Interviewer: This site, on a biotin/lipoyl-containing protein from Methylobacterium, sets greasy side chains among acidic and basic ones. How does a binder cover the former without stranding the charges of the latter? We begin with a helical minibinder of 84 residues.

The target is: MIQINADPDSMPLPASRRPLFERLEAREAAMPDVRVSENLWSTGMLPEGILERWIVQDGARVQAGEAVAAVRIGEALHDIVSPAGGRLEVMACASEVVDPGCIIAEVHA

The starting binder is: SELERLSRQITQVSEQIKRILSQSTEPAPAVRQLRGPMAEVERIDAQLTALRRRGVSGEMLRRAIALAKRNLYLFRMLKRMAAQ

Folding the sequences together gives this model.
């Protein structure tokens, strides 16, 4: 094709020209993550949750539903499970305080 | 109080970050523009964490820490996008 006097600005814009906030929110929503469910705090008292230990190593491959960490809330010990299969990337250290709904790991397919 | 001040500060800088990201389409310029605001997020996160170590608790503190951590996470993702 001969492009004499063609206007390059008439080329279609790529679909990736959407605002970054929308693209980041979509990526955040699509990333499977390991959360300490707020339902583990059963009453209006909010005792500290402590990440007592990791059951699996950082970088391990895990299955959906596999227990990956133990969290103590008050006197109760809870297993936290992976929502998906994949490689676990640990984001919180053992002995750290954890809050309701916080993310402690990502799972990469 | 210190918690109320930090909570207002993290809310304000988070809104600034959201505005910048909503008006931007290119990752690398956005990373540069956000370095100042993200340094502020890091300072606020450290101060909120220090309050928790001193025994402060409650929903306001939890929400403020969560907001700070979300902004740190979004910035990590943005930097990954800029590096591609």
């Amino acid at each position: 094709m001969i492009q004499i006097n063609a206007d390059p600005d008439s080329m279609p814009l790529p679909a990736s020209r959407r605002p970054l906030f929308e693209r980041l929110e979509a990526r955040e929503a699509a990333m499977p993550d390991v959360r300490v469910s707020e339902n583990l705090w059963s009453t209006g008292m909010l005792p500290e949750g402590i990440l007592e230990r990791w059951i699996v190593q950082d970088g391990a491959r895990v299955q959906a539903g596999e227990a990956v960490a133990a969290v103590r809330i008050g006197e109760a010990l809870h297993d936290i499970v992976s929502p998906a299969g994949g490689r676990l990337e640990v984001m919180a250290c053992a002995s750290e305080v954890v809050d309701p709904g916080c993310i402690i790991a990502e799972v990469h397919a | 109080s210190e918690l109320e001040r930090l909570s207002r500060q993290i809310t304000q800088v988070s809104e600034q970050i959201k505005r910048i990201l909503s008006q931007s389409t290119e990752p690398a310029p956005a990373v540069r523009q956000l370095r100042g605001p993200m340094a502020e997020v890091e300072r606020i996160d450290a101060q909120l964490t220090a309050l928790r170590r001193r025994g402060v608790s409650g929903e306001m503190l939890r929400r403020a820490i969560a907001l700070a951590k979300r902004n740190l996470y979004l910035f990590r993702m943005l930097k990954r996008m800029a590096a591609q």

Designer: Each mutant is compared with the template, meaning the best design so far. All structures and binding effects here are inferred by computation, not observed.

Interviewer: What do K18L in helix 1 and R80Q in helix 3 do?

Designer: Predicted binding is weaker. Binder position 18 still rests on target F21, while Q80 hydrogen-bonds to target R27 and E106, where arginine only grazed target E89 and E106. Binder Y73 stops packing against that E106. Removing positive charge may outweigh the new bonds, but neither change is isolated.

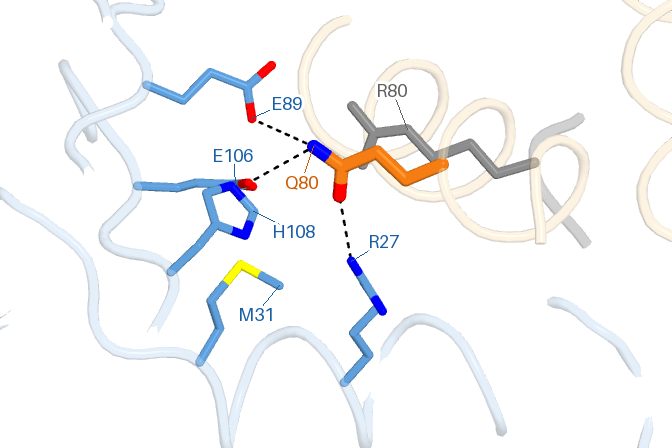
R80Q is shown near target R27, E89 and E106, with the old side chain gray, the new one orange and target residues blue. The close-ups each come from a single predicted structure, whose polar contacts are dashed; the description keeps to bonds found in a majority of the models.

Interviewer: And S22A in helix 1 with Y73E in helix 3?

Designer: This is a poorer predicted binder. Binder position 22 stays marginal. The tyrosine lay against target E28, M91 and E106, hydrogen-bonding to the last. Glutamate touches target I103 but sits near target D33 and E106, suggesting repulsion between acids.

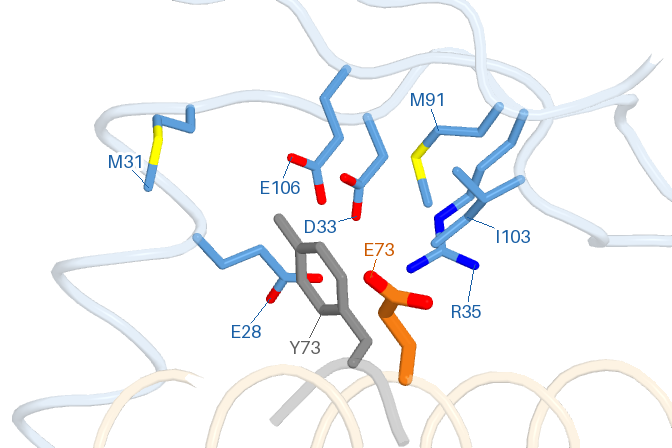
Y73E is shown with target residues including D33, M91, I103 and E106.

Interviewer: What about L21I, in helix 1?

Designer: Predicted affinity is lower. Both isomers contact target L20, F21 and L24, but isoleucine loses the backbone hydrogen bonds to the first two. Branching beside the backbone may disturb that close fit.

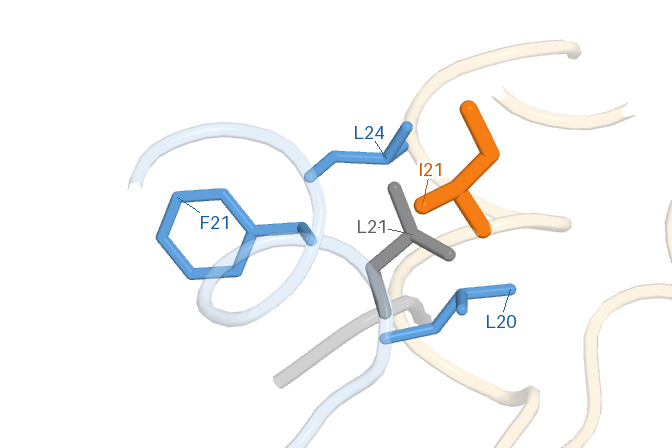
L21I is shown with target L20, F21 and L24.

Interviewer: How does S24N, in the following loop, fare?

Designer: Predicted binding is about the same, so the template stays. Asparagine gives up serine's packing against target L20 but keeps the backbone hydrogen bond to it, which needs no side-chain atoms.

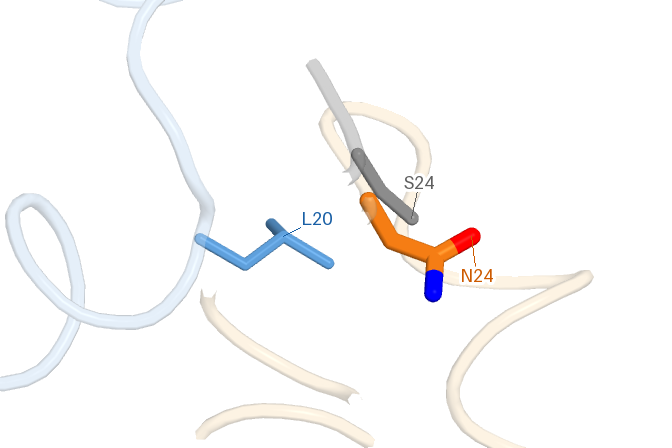
S24N is shown beside target L20.

Interviewer: Suppose L21M comes with R76L, in helix 3?

Designer: The pair has weaker predicted binding. Methionine keeps the backbone bonds but no longer packs against target L20, and binder R70 loses its salt bridge to target E25. Binder position 76 only brushes target M91 before and after. Either change could be responsible.

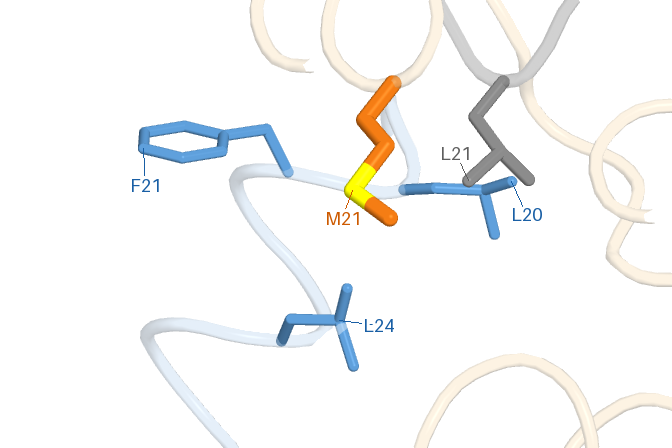
L21M is shown among target L20, F21 and L24.

Interviewer: And L21Y with the loop change E26Y?

Designer: That mutant is a poorer predicted binder. Y21 still meets target L20, F21 and L24, but without the backbone bonds, perhaps because the ring needs more room. Binder position 26 stays at the fringe of target L20, and its share is unknown.

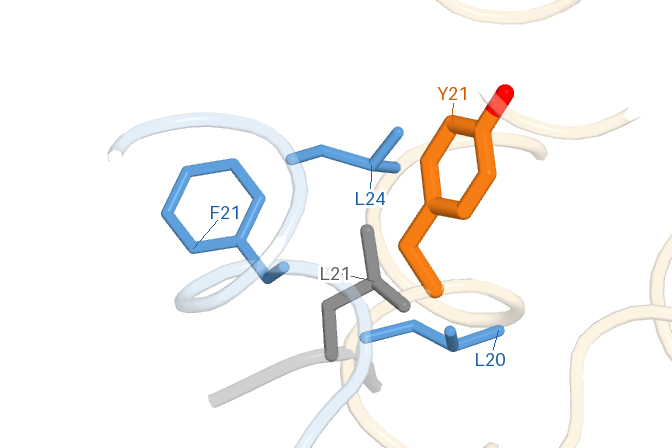
L21Y is shown beside target L20, F21 and L24.

Interviewer: What happens with R52H, in helix 2?

Designer: Predicted affinity is essentially unchanged. Arginine lay against target V97 and formed a salt bridge with target D99, whereas histidine contacts target E38, W41 and P100. The new packing may offset the lost ion pair. The template keeps arginine.

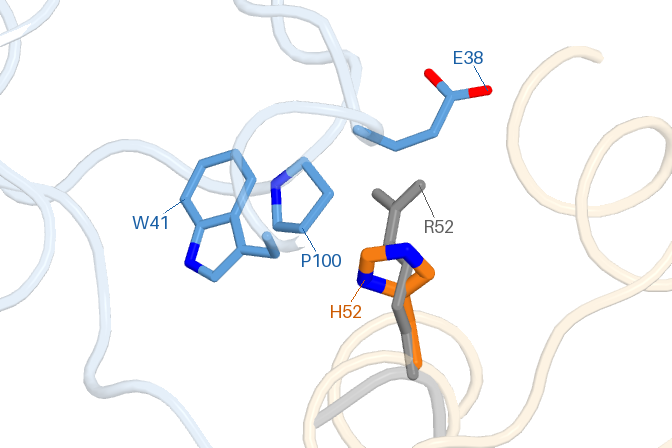
R52H is shown with target E38, W41 and P100, the old binder overlaid on the new pose.

Interviewer: What does L21W do?

Designer: Predicted binding is far weaker. The mutant has no reliable placement on the target, so its contacts cannot be read. Tryptophan is plausibly too bulky for the space leucine fills.

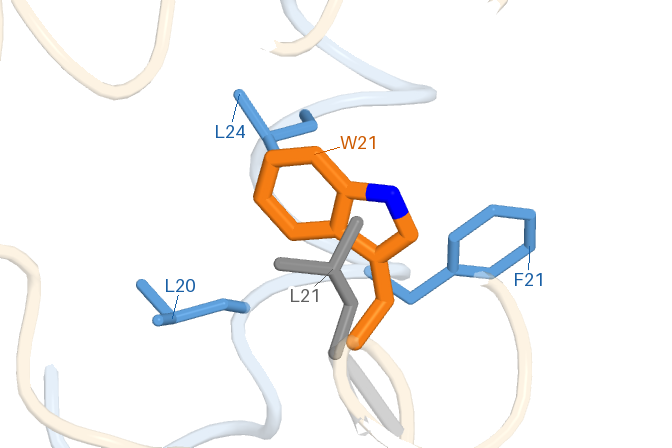
L21W is overlaid on the earlier design's pose, beside target L20, F21 and L24.

Interviewer: And E26L, in the loop?

Designer: It gives a far poorer predicted binder, with no dependable pose. The glutamate hardly reaches target L20, so contacts don't explain this. An effect on the loop's shape is only a guess.

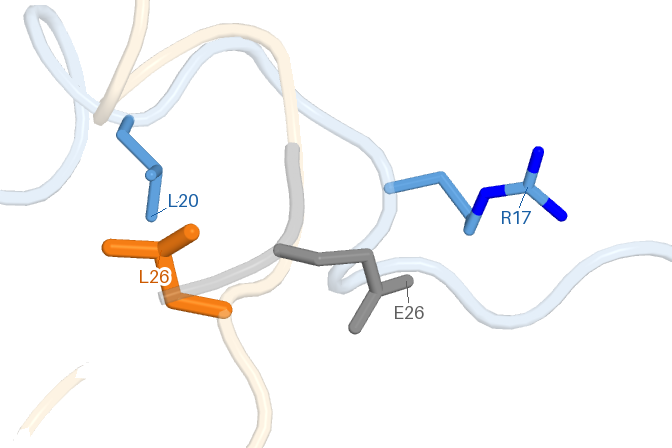
E26L is overlaid on the earlier design's pose, near target R17 and L20.

Interviewer: How about L21F?

Designer: Predicted affinity is much lower, and the binder's placement becomes uncertain. Phenylalanine is hydrophobic like leucine, so the patch of target L20, F21 and L24 seems to select for shape as well.

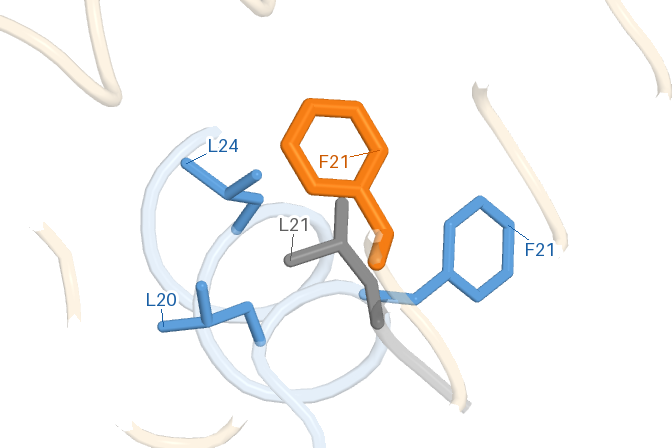
L21F is shown with target L20, F21 and L24.

Interviewer: What of L21G together with S24W?

Designer: Predicted binding is much weaker, and no trustworthy pose emerges. Glycine removes leucine's packing and may loosen the helix, while tryptophan may crowd the loop where serine met target L20. Their effects cannot be separated.

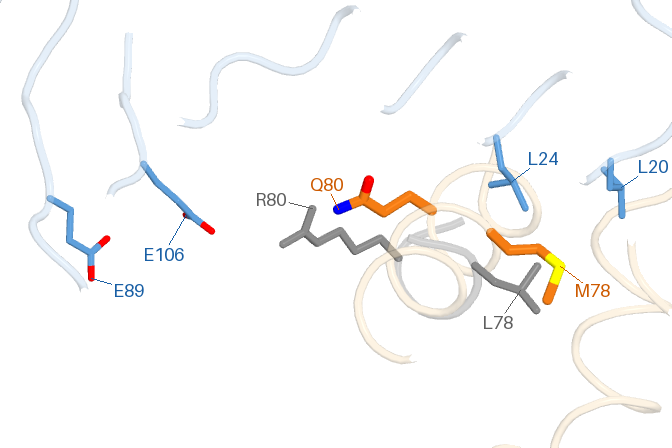
L78M and R80Q are shown with target L20, L24, E89 and E106.

Interviewer: That pairing aside, what about L78M with R80Q, both in helix 3, which precedes it in the series and starts from the same template?

Designer: Predicted affinity is lower. Leucine touched target L20 and L24, but methionine reaches only the latter. Q80 makes no lasting contact, losing arginine's faint approach to target E89 and E106. Either loss could matter.

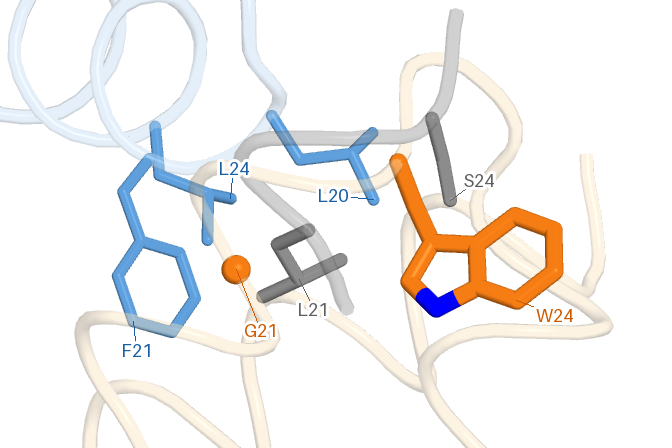
L21G and S24W are shown with target L20, F21 and L24.

Interviewer: And E4R in helix 1 with S57R, in the loop before helix 3?

Designer: This is a better predicted binder, and it becomes the template. Serine had no stable contact, while R57 forms a salt bridge with target E48. Binder position 4 has no steady partner either way. The bridge is the visible explanation, though E4R might contribute through overall charge.

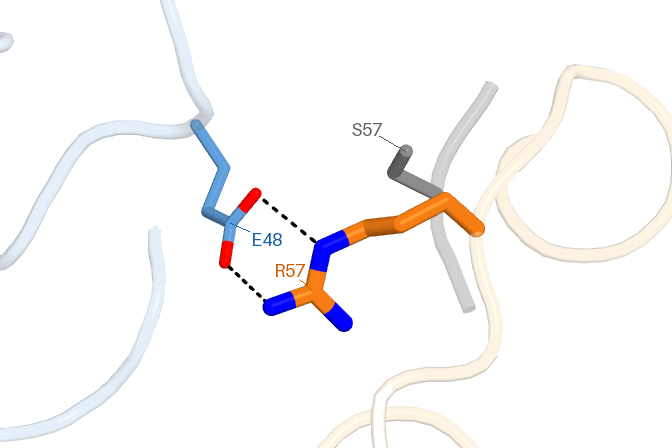
S57R is shown beside target E48.

Interviewer: On that template, what do K18E and L21F do?

Designer: Predicted binding is far weaker. E18 loses lysine's contact with target F21. The new phenylalanine keeps the backbone bonds but stops packing against target L20. Binder L78 also leaves target L24, and binder R70 loses target E25. L21F alone was very costly earlier, so K18E's share is unclear.

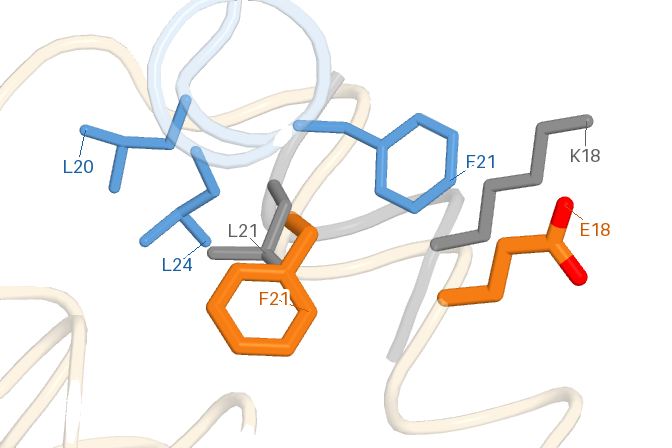
L21F and K18E are shown with target L20, F21 and L24.

Interviewer: What about Y73R?

Designer: Predicted affinity is higher, and the change joins the template. Arginine keeps tyrosine's packing against target M91 and I103 but releases target E28 and E106, and binder R76 gains a salt bridge to that E106. Arginine's long hydrocarbon stem may serve for packing while its charge suits the acidic surroundings, which also fits the outcome with glutamate here.

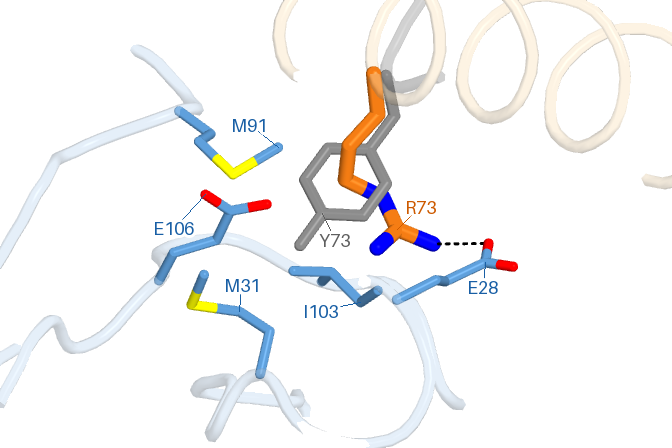
Y73R is shown with target E28, M91, I103 and E106.

Interviewer: And R76N?

Designer: The mutant is a much poorer predicted binder. In this template R76 forms salt bridges with target E89 and E106, whereas the short, neutral asparagine holds no steady contact. A position that began as marginal now appears important, and it stays arginine.

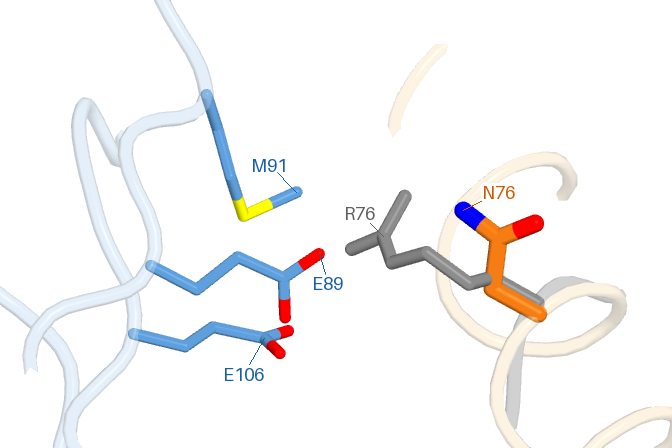
R76N is shown with target E89, M91 and E106.

Interviewer: Which design is best overall?

Designer: The one carrying E4R, S57R and Y73R, a far better predicted binder than the start, with a confidently modelled interface.

Its sequence is: SELRRLSRQITQVSEQIKRILSQSTEPAPAVRQLRGPMAEVERIDAQLTALRRRGVRGEMLRRAIALAKRNLRLFRMLKRMAAQ

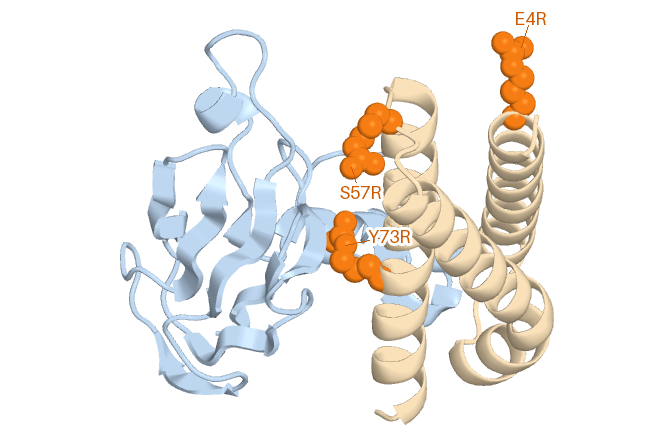
The whole final complex is shown with the target pale blue, the binder pale orange and side chains that differ from the start as orange spheres.

Interviewer: So what does this target want from a binder?

Designer: The predictions favor a closely fitted hydrophobic contact alongside positive charge. At target L20, F21 and L24, they favor leucine at binder position 21, supported by binder K18, P27, L78 and M81, with M77 packing nearby. Backbone hydrogen bonds from binder positions 21 and 24 complete that contact.

Facing the target's acids, they favor long, positive side chains. Binder R57 pairs with target E48, binder R70 with target E25 and E28, and binder R76 and R80 with target E89 and E106. Binder R73 lies across target M91 and I103. Binder position 52 also accepts histidine, and position 24 asparagine.

They disfavor reshaping or enlarging binder L21, trading binder R76 for a short neutral residue and, less certainly, placing an acid at binder position 73. They also favor keeping binder E26 over leucine, even though it scarcely contacts the target.